# Designing a minibinder for a RimI-like acetylase

An arginine on one of the target's helices marks this binding site, offering both a positive charge and a long side chain to lean against. Nearby runs the target's first strand, which pairs with the second strand of a 74-residue minibinder. The target is the ribosomal protein S18 acetylase RimI-like enzyme from Stappiaceae.

Target sequence: MIVTLRPVAPSDCDLICRHRHDLFLATGDEEATKAALSPAYRNWQQQALQSGVYFGFIAEVGRDAVGGVGLMVIDWPPHQLHPEVRQRGYVLNVFVEPDHRGKGIAKRLMAASDAAFKERGVKHAVLTATAQARPLYERDGWRQTAQMTKKSADFQKLRSLSIKTS

Starting binder: DEDDADYFKFDFLLENGERIIIYAPKDNPNALEELRETFARILAGLEPEDRRRMAIAVRAFLAEVRRYQREQAQ

Co-folded model of the target and the binder:
């Protein structure tokens, strides 16, 4: 079957939100699944598509959308992994419809992503992998890092400061 | 497991810096007809300058596909 990878467009907003919903649904993460269809995410997704902050590809077979990938270039201080640039790539919403898996579509979406980042001078990219997708990313050359997360509910509260001169 | 050597690959860079990429299996005897239909749909949706530029690349690509298919028929 012919597979076409076309750029995402503003009209893809609802499709991309559904891809994000379905990828998290498969993980069992109820909060992420619900958040993918929230008004906050949808509004951000629409604005990001219109401004070009969110770019990427939709994979099609005939006229049917069968998968996609989202890409962003985010501001980041020069870093040992990209010492001469102040940006890195971010990959999200990697999804292939179940009926079209095992046909190399995700691999092709990732290769198109690499080309798109090269065109923009990106030297390093990051993503958050679901456990189910980790083998795919490892075969594509991604390596796990020690990135950590902390919710605001666990932030320490500052108390009033008393300044005493001795 | 799919190997890129088993596919014709068309990769086109639009004026805005975005790409259109097409993979077509080499073992499909109807590849030329299916590719023509696919490219006609894509070209109809492009801005005029990208359409002009892509149409030239498409003609060259389809000639290459046709050449490959003639070689397989010997």

All structures here, and all verdicts on whether binding rises, falls or holds, are computed rather than measured. Each step makes one or two substitutions in the running best and is compared with it.

## Step 1: P25V+R41E

Problem: What happens when the binder's second strand trades proline for valine and its second helix reverses a charge?

Solution: Predicted binding is reduced. Binder Arg41 forms a salt bridge with target Glu60, hydrogen bonds to the Gly62 backbone and rests against Arg63 despite their like charges. Glu41 exchanges all this for a salt bridge to Arg63. Binder Val25 adds a backbone hydrogen bond to target Met1, while binder Ala24 loses target Ile2. The losses seem to outweigh the gains, and the starting design stays.

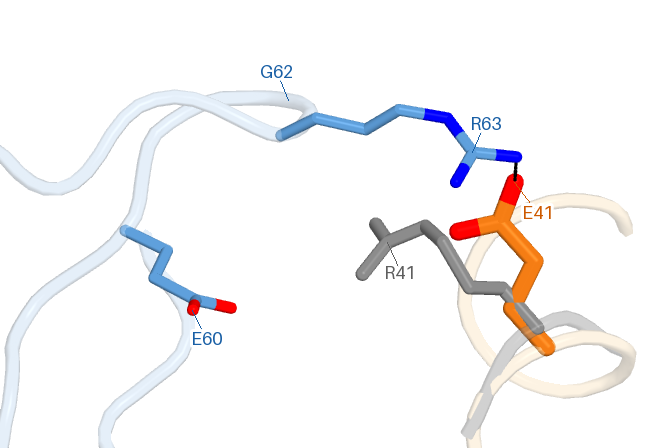
R41E beside target Glu60, Gly62 and Arg63, with the old side chain gray, the new one orange and target residues blue. Only one of the repeated predictions is pictured each time, with dashes for its possible hydrogen bonds; the discussion ignores those that don't recur across predictions.

## Step 2: E18F

Problem: How does phenylalanine fare in place of glutamate on the binder's second strand?

Solution: It sharply reduces predicted binding and is dropped. Binder Glu18 lies against target Pro7, but the variant cannot be placed reliably on the target, so its contacts are unknown. A bulky ring may suit this spot less than a flexible, polar side chain.

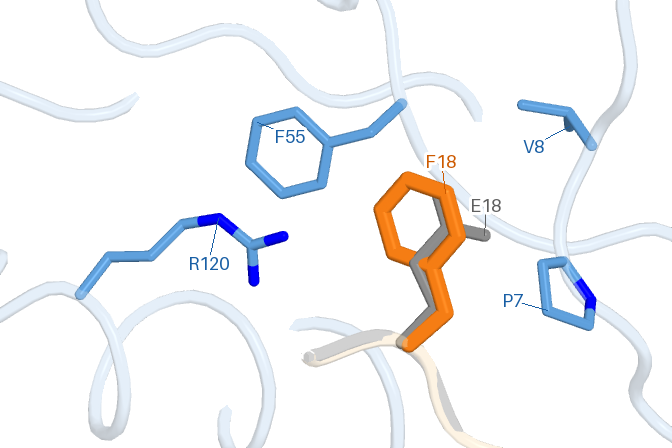
E18F with target Pro7, Val8, Phe55 and Arg120.

## Step 3: Y23F+K26D

Problem: What follows from removing the hydroxyl of binder Tyr23, on the second strand, and making a nearby loop lysine acidic?

Solution: Predicted binding is greatly reduced, and neither substitution is kept. Tyr23 makes a backbone hydrogen bond with target Val3 and leans on target Arg108, while binder Lys26 has no lasting contact. The variant yields no trustworthy bound arrangement, which leaves the cause open.

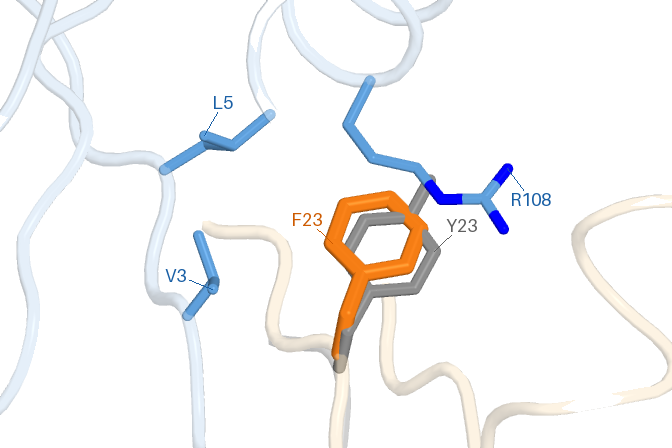
Y23F with target Val3, Leu5 and Arg108.

## Step 4: I21R+P25E

Problem: Two nonpolar residues on the binder's second strand become charged. What is the effect?

Solution: The pair reduces predicted binding and is set aside. Binder Ile21 nestles against target Leu5 and Ala112. Arg21 keeps the Ala112 contact and the backbone bond to Leu5, but loses the Leu5 packing, plausibly because a charge suits this greasy patch poorly. Binder Glu25 swaps packing against target Met1 for a hydrogen bond to its backbone. Neighboring contacts also shift, so the blame cannot be assigned.

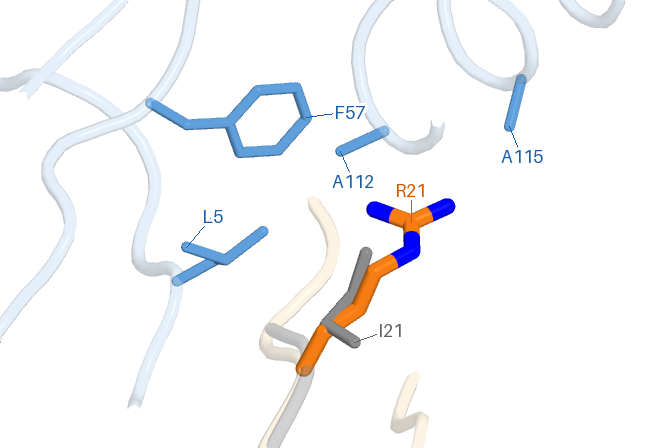
I21R with target Leu5, Phe57, Ala112 and Ala115.

## Step 5: Y23L

Problem: How does leucine compare with tyrosine at binder position 23?

Solution: Predicted binding is reduced, so tyrosine stays. Leu23 retains the backbone bond to target Val3 and still meets target Arg108, but binder Asp4 loses its salt bridge to that arginine. The flat tyrosine ring may help position Arg108 for other partners.

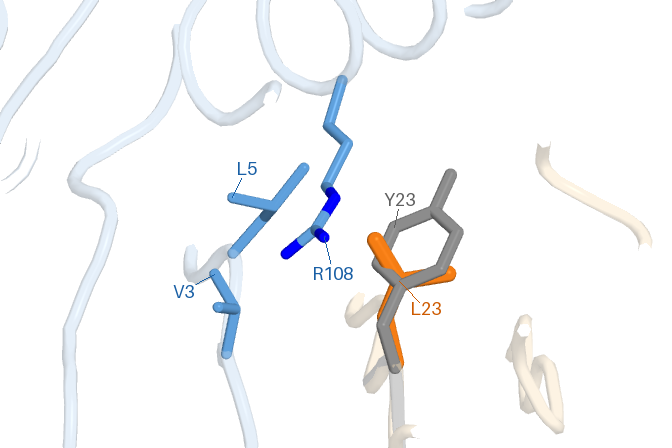
Y23L with target Val3, Leu5 and Arg108.

## Step 6: I22V

Problem: What does trimming one carbon from binder Ile22, on the second strand, do?

Solution: It improves predicted binding, and the variant becomes the running best. Both side chains sit against target Thr4, so the contacts do not explain the gain. Valine keeps the nonpolar, beta-branched character that suits a strand and may simply fit more comfortably.

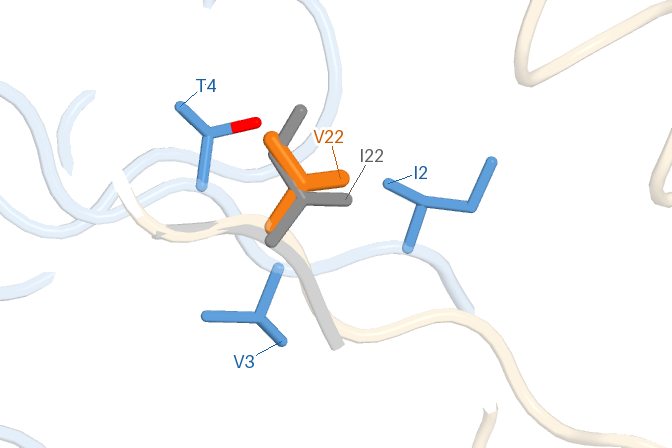
I22V with target Ile2, Val3 and Thr4.

## Step 7: L14A+E34D

Problem: Side chains shorten on the binder's first strand and second helix. How does the design respond?

Solution: With reduced predicted binding, so both substitutions are discarded. Binder Leu14 only grazes target Pro7, and Ala14 has no persistent contact. Binder residue 34 brushes target Ile2 either way. These small differences explain little, though losing leucine might loosen the binder's own fold.

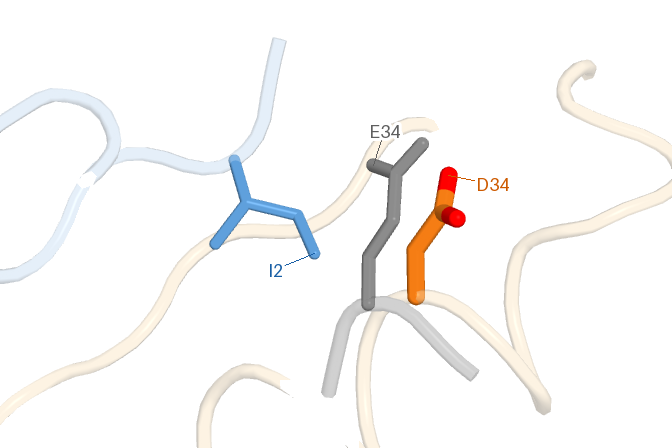
E34D with target Ile2.

## Step 8: Y7F+E18K

Problem: What if binder Tyr7, on the first strand, loses its hydroxyl while position 18 reverses its charge?

Solution: Predicted binding is essentially unchanged, and the running best stands. Binder Phe7 rests on target Arg108 as tyrosine does, and binder Lys18 takes over the contact with target Pro7. Glutamate and lysine both have flexible hydrocarbon stems, which may matter more to a proline than the charge at the tip.

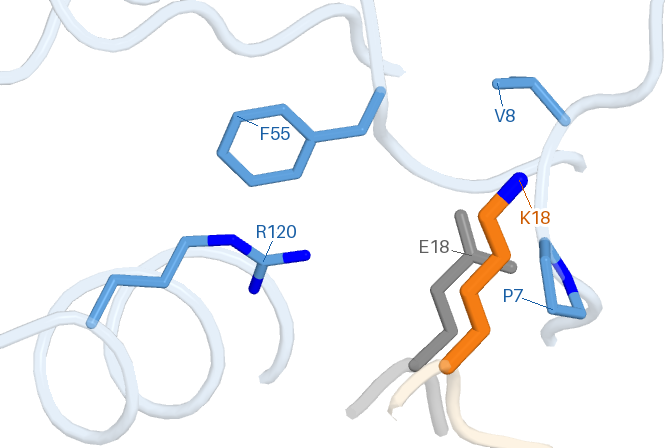
E18K with target Pro7, Val8, Phe55 and Arg120.

## Step 9: E2D+E47S

Problem: One glutamate shortens in the binder's first helix, and another becomes serine in a loop. What results?

Solution: Predicted binding stays about the same, and the pair is not adopted. In the running best, binder Glu2 only skims target Lys103, Lys107 and Arg108, so little seems lost when Asp2 makes no stable contact. Binder position 47 has no regular partner on the target in either form.

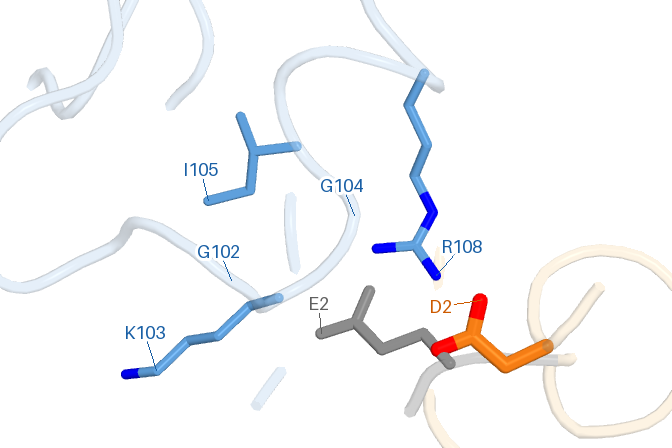
E2D with target Gly102, Lys103, Gly104, Ile105 and Arg108.

## Step 10: Y7N+T38V

Problem: How do asparagine on the binder's first strand and valine on its second helix fare together?

Solution: Predicted binding is improved, and both join the running best. Binder Thr38 hardly reaches target Ile2 and Thr4, whereas Val38, with a methyl replacing the hydroxyl, settles against the nonpolar Ile2. Binder Asn7 gives up most of tyrosine's contact with target Arg108, and binder Asp3 gains packing and a salt bridge with target Lys107. Either substitution, or both, could be responsible.

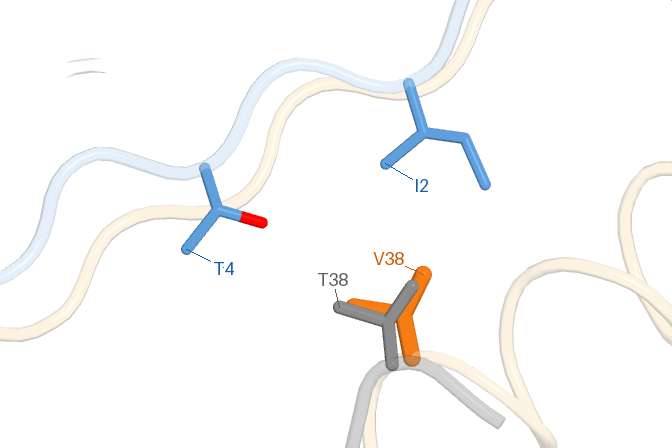
T38V with target Ile2 and Thr4.

## Step 11: G17E+I21F

Problem: What comes of placing an acid and an aromatic ring on the binder's second strand?

Solution: The combination reduces predicted binding and is not kept. Binder Phe21 preserves isoleucine's contacts and also reaches target Phe57. However, binder Arg19 loses Phe57 and binder Val22 loses target Thr4, suggesting that the ring displaces its neighbors. Binder Glu17, like the glycine it replaces, only brushes target Glu119, but it brings a like charge.

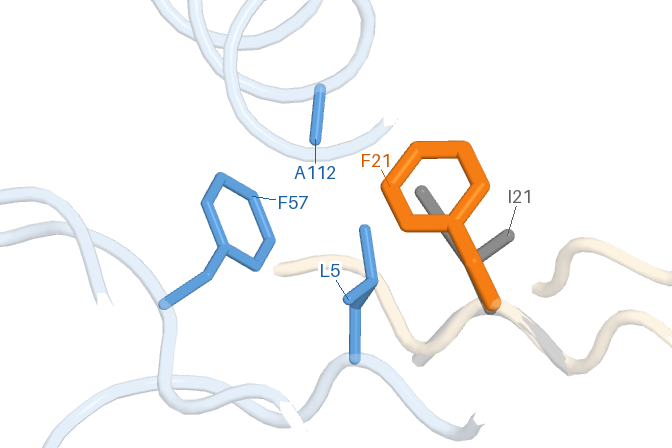
I21F with target Leu5, Phe57 and Ala112.

## Step 12: V22I+Y23F

Problem: Binder position 22 returns to isoleucine while its neighbor becomes phenylalanine. Where does that leave the design?

Solution: Predicted binding is reduced, so Val22 and Tyr23 remain. Ile22 still meets target Thr4, and Phe23 keeps tyrosine's contacts while adding packing against target Val3 and Leu5. The contacts therefore offer no explanation. Undoing step 6 is a plausible cause, and the hydroxyl's own contribution remains unresolved.

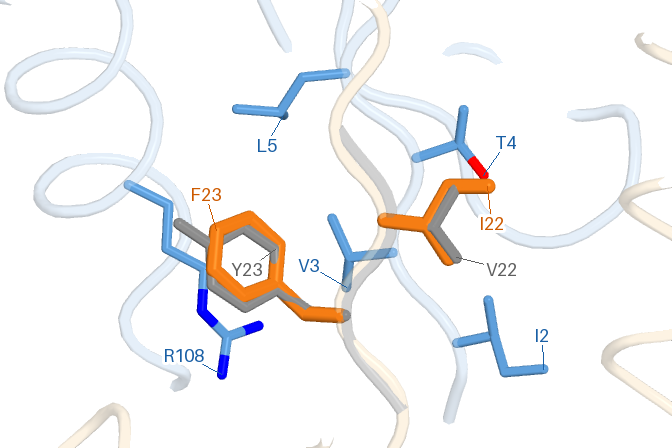
V22I+Y23F with target Ile2, Val3, Thr4, Leu5 and Arg108.

## Step 13: D4A+L13K

Problem: What happens when the binder's first helix loses an acid and its first strand gains a lysine?

Solution: The pair improves predicted binding and is carried forward. Ala4 gives up aspartate's salt bridge to target Arg108, but binder Asp3 moves from target Lys107 to replace it, and binder Asn7 now hydrogen bonds to Arg108. Binder Tyr23 gains target Leu5, while binder Arg19 leaves target Phe57. Lys13 touches target Glu119 less than leucine does, although their opposite charges may attract at a distance. Neither substitution can be credited alone.

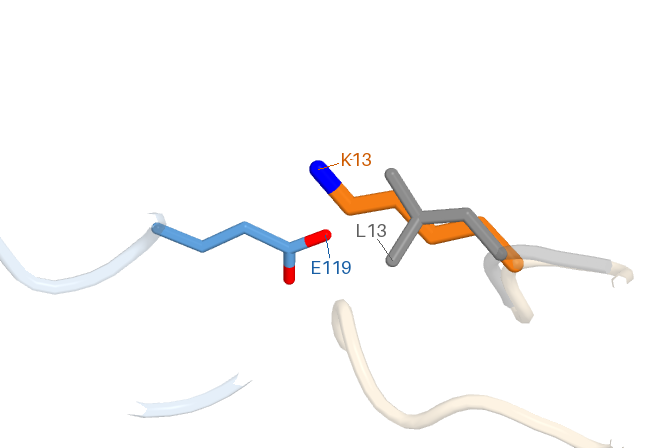
L13K with target Glu119.

## Step 14: E34Y

Problem: How does tyrosine compare with glutamate at position 34 of the binder's second helix?

Solution: Predicted binding is reduced, and glutamate is retained. Tyr34 presses against target Ile2, which Glu34 scarcely reaches, so the contacts do not account for the loss. Extra packing need not make a better design.

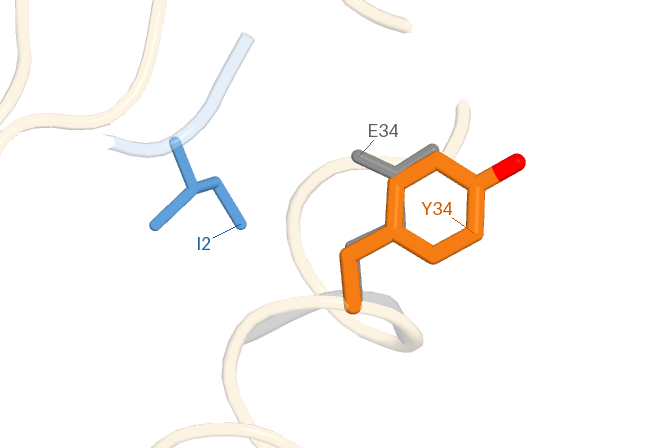
E34Y with target Ile2.

## Step 15: N7Q+V22T

Problem: What if binder Asn7 grows by one carbon and binder Val22 trades a methyl for a hydroxyl?

Solution: A large reduction in predicted binding rules the pair out. Gln7 keeps the hydrogen bond to target Arg108, while Thr22 replaces packing against target Thr4 with a hydrogen bond. That bond may not repay the cost of taking a hydroxyl out of water, though the longer glutamine could also contribute.

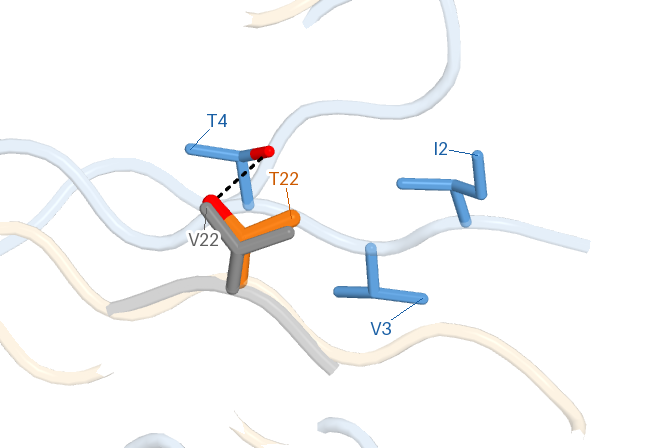
V22T with target Ile2, Val3 and Thr4.

## Step 16: I21W

Problem: What does tryptophan do at position 21 of the binder's second strand?

Solution: It reduces predicted binding, leaving isoleucine in place. Trp21 keeps the backbone bond and packing with target Leu5 and extends to target Ala112 and Ala115. Binder Arg19 gains packing against target Glu119, but binder Val22 loses target Thr4. The same loss accompanies Phe21, suggesting that a large ring here disturbs the neighboring fit.

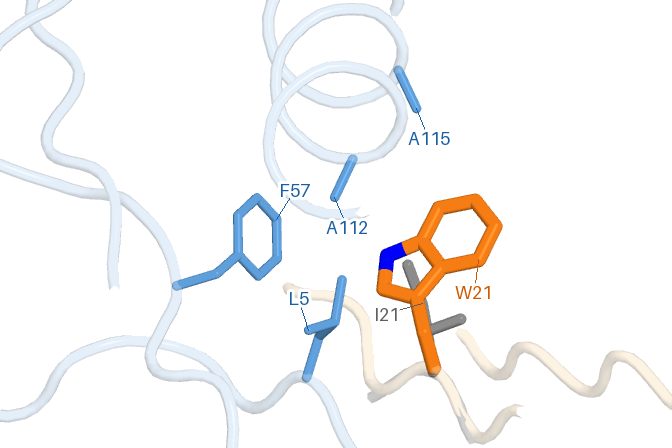
I21W with target Leu5, Phe57, Ala112 and Ala115.

## Step 17: K13E+R19V

Problem: Two basic residues on the binder's strands change, one to an acid and one to valine. What is the outcome?

Solution: Predicted binding is reduced, and the running best holds. Binder Arg19 forms a salt bridge with target Glu119, whereas Val19 merely grazes target Leu5, Arg6, Pro7 and Phe57. Binder Glu13 also puts a negative charge near Glu119. Lost attraction and added repulsion probably both contribute.

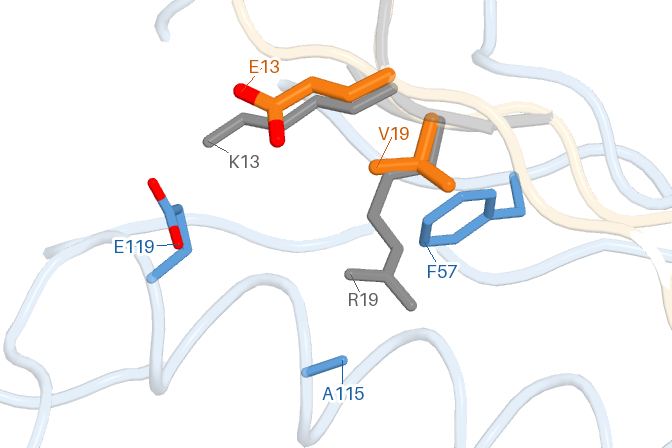
K13E+R19V with target Phe57, Ala115 and Glu119.

## The resulting design

The best design overall carries D4A+Y7N+L13K+I22V+T38V. Its predicted binding is greatly improved over the start, and its interface is modelled with confidence.

Final binder: DEDAADNFKFDFKLENGERIIVYAPKDNPNALEELREVFARILAGLEPEDRRRMAIAVRAFLAEVRRYQREQAQ

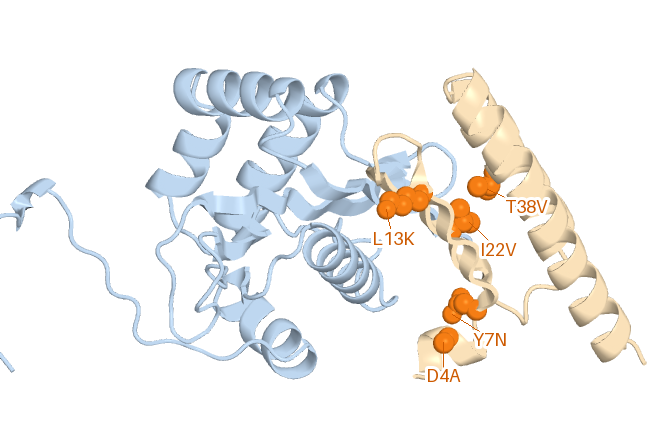
The final complex, with the target pale blue, the binder pale orange and side chains that differ from the start as orange spheres.

## What this target wants

The predictions favor a binder strand that pairs with the target's first strand, with backbone hydrogen bonds from binder positions 21 and 23 to target Leu5 and Val3. Along it, they prefer isoleucine at 21 against target Leu5, compact valine at 22 against target Thr4, and tyrosine at 23 across target Leu5 and Arg108. Binder Ala24, Leu35 and Val38 give target Ile2 nonpolar surroundings, and binder Pro25 covers target Met1.

Around this core, the favored design mostly complements the target's charges. Binder Asp1 pairs with target Lys107, binder Asp3 and Asn7 hold target Arg108, and binder Arg19 pairs with target Glu119, with binder Lys13 nearby. Binder Arg41 bonds to the target's Gly62 backbone. Binder position 18, beside target Pro7, appears to accept a long polar side chain of either charge.

The predictions disfavor phenylalanine at binder position 18, tryptophan at 21, leucine at 23 and tyrosine at 34. Paired substitutions argue, less directly, against arginine or phenylalanine at 21, threonine at 22, and acids near target Glu119. Overall, they favor a snug strand pairing with matched charges around it over added bulk.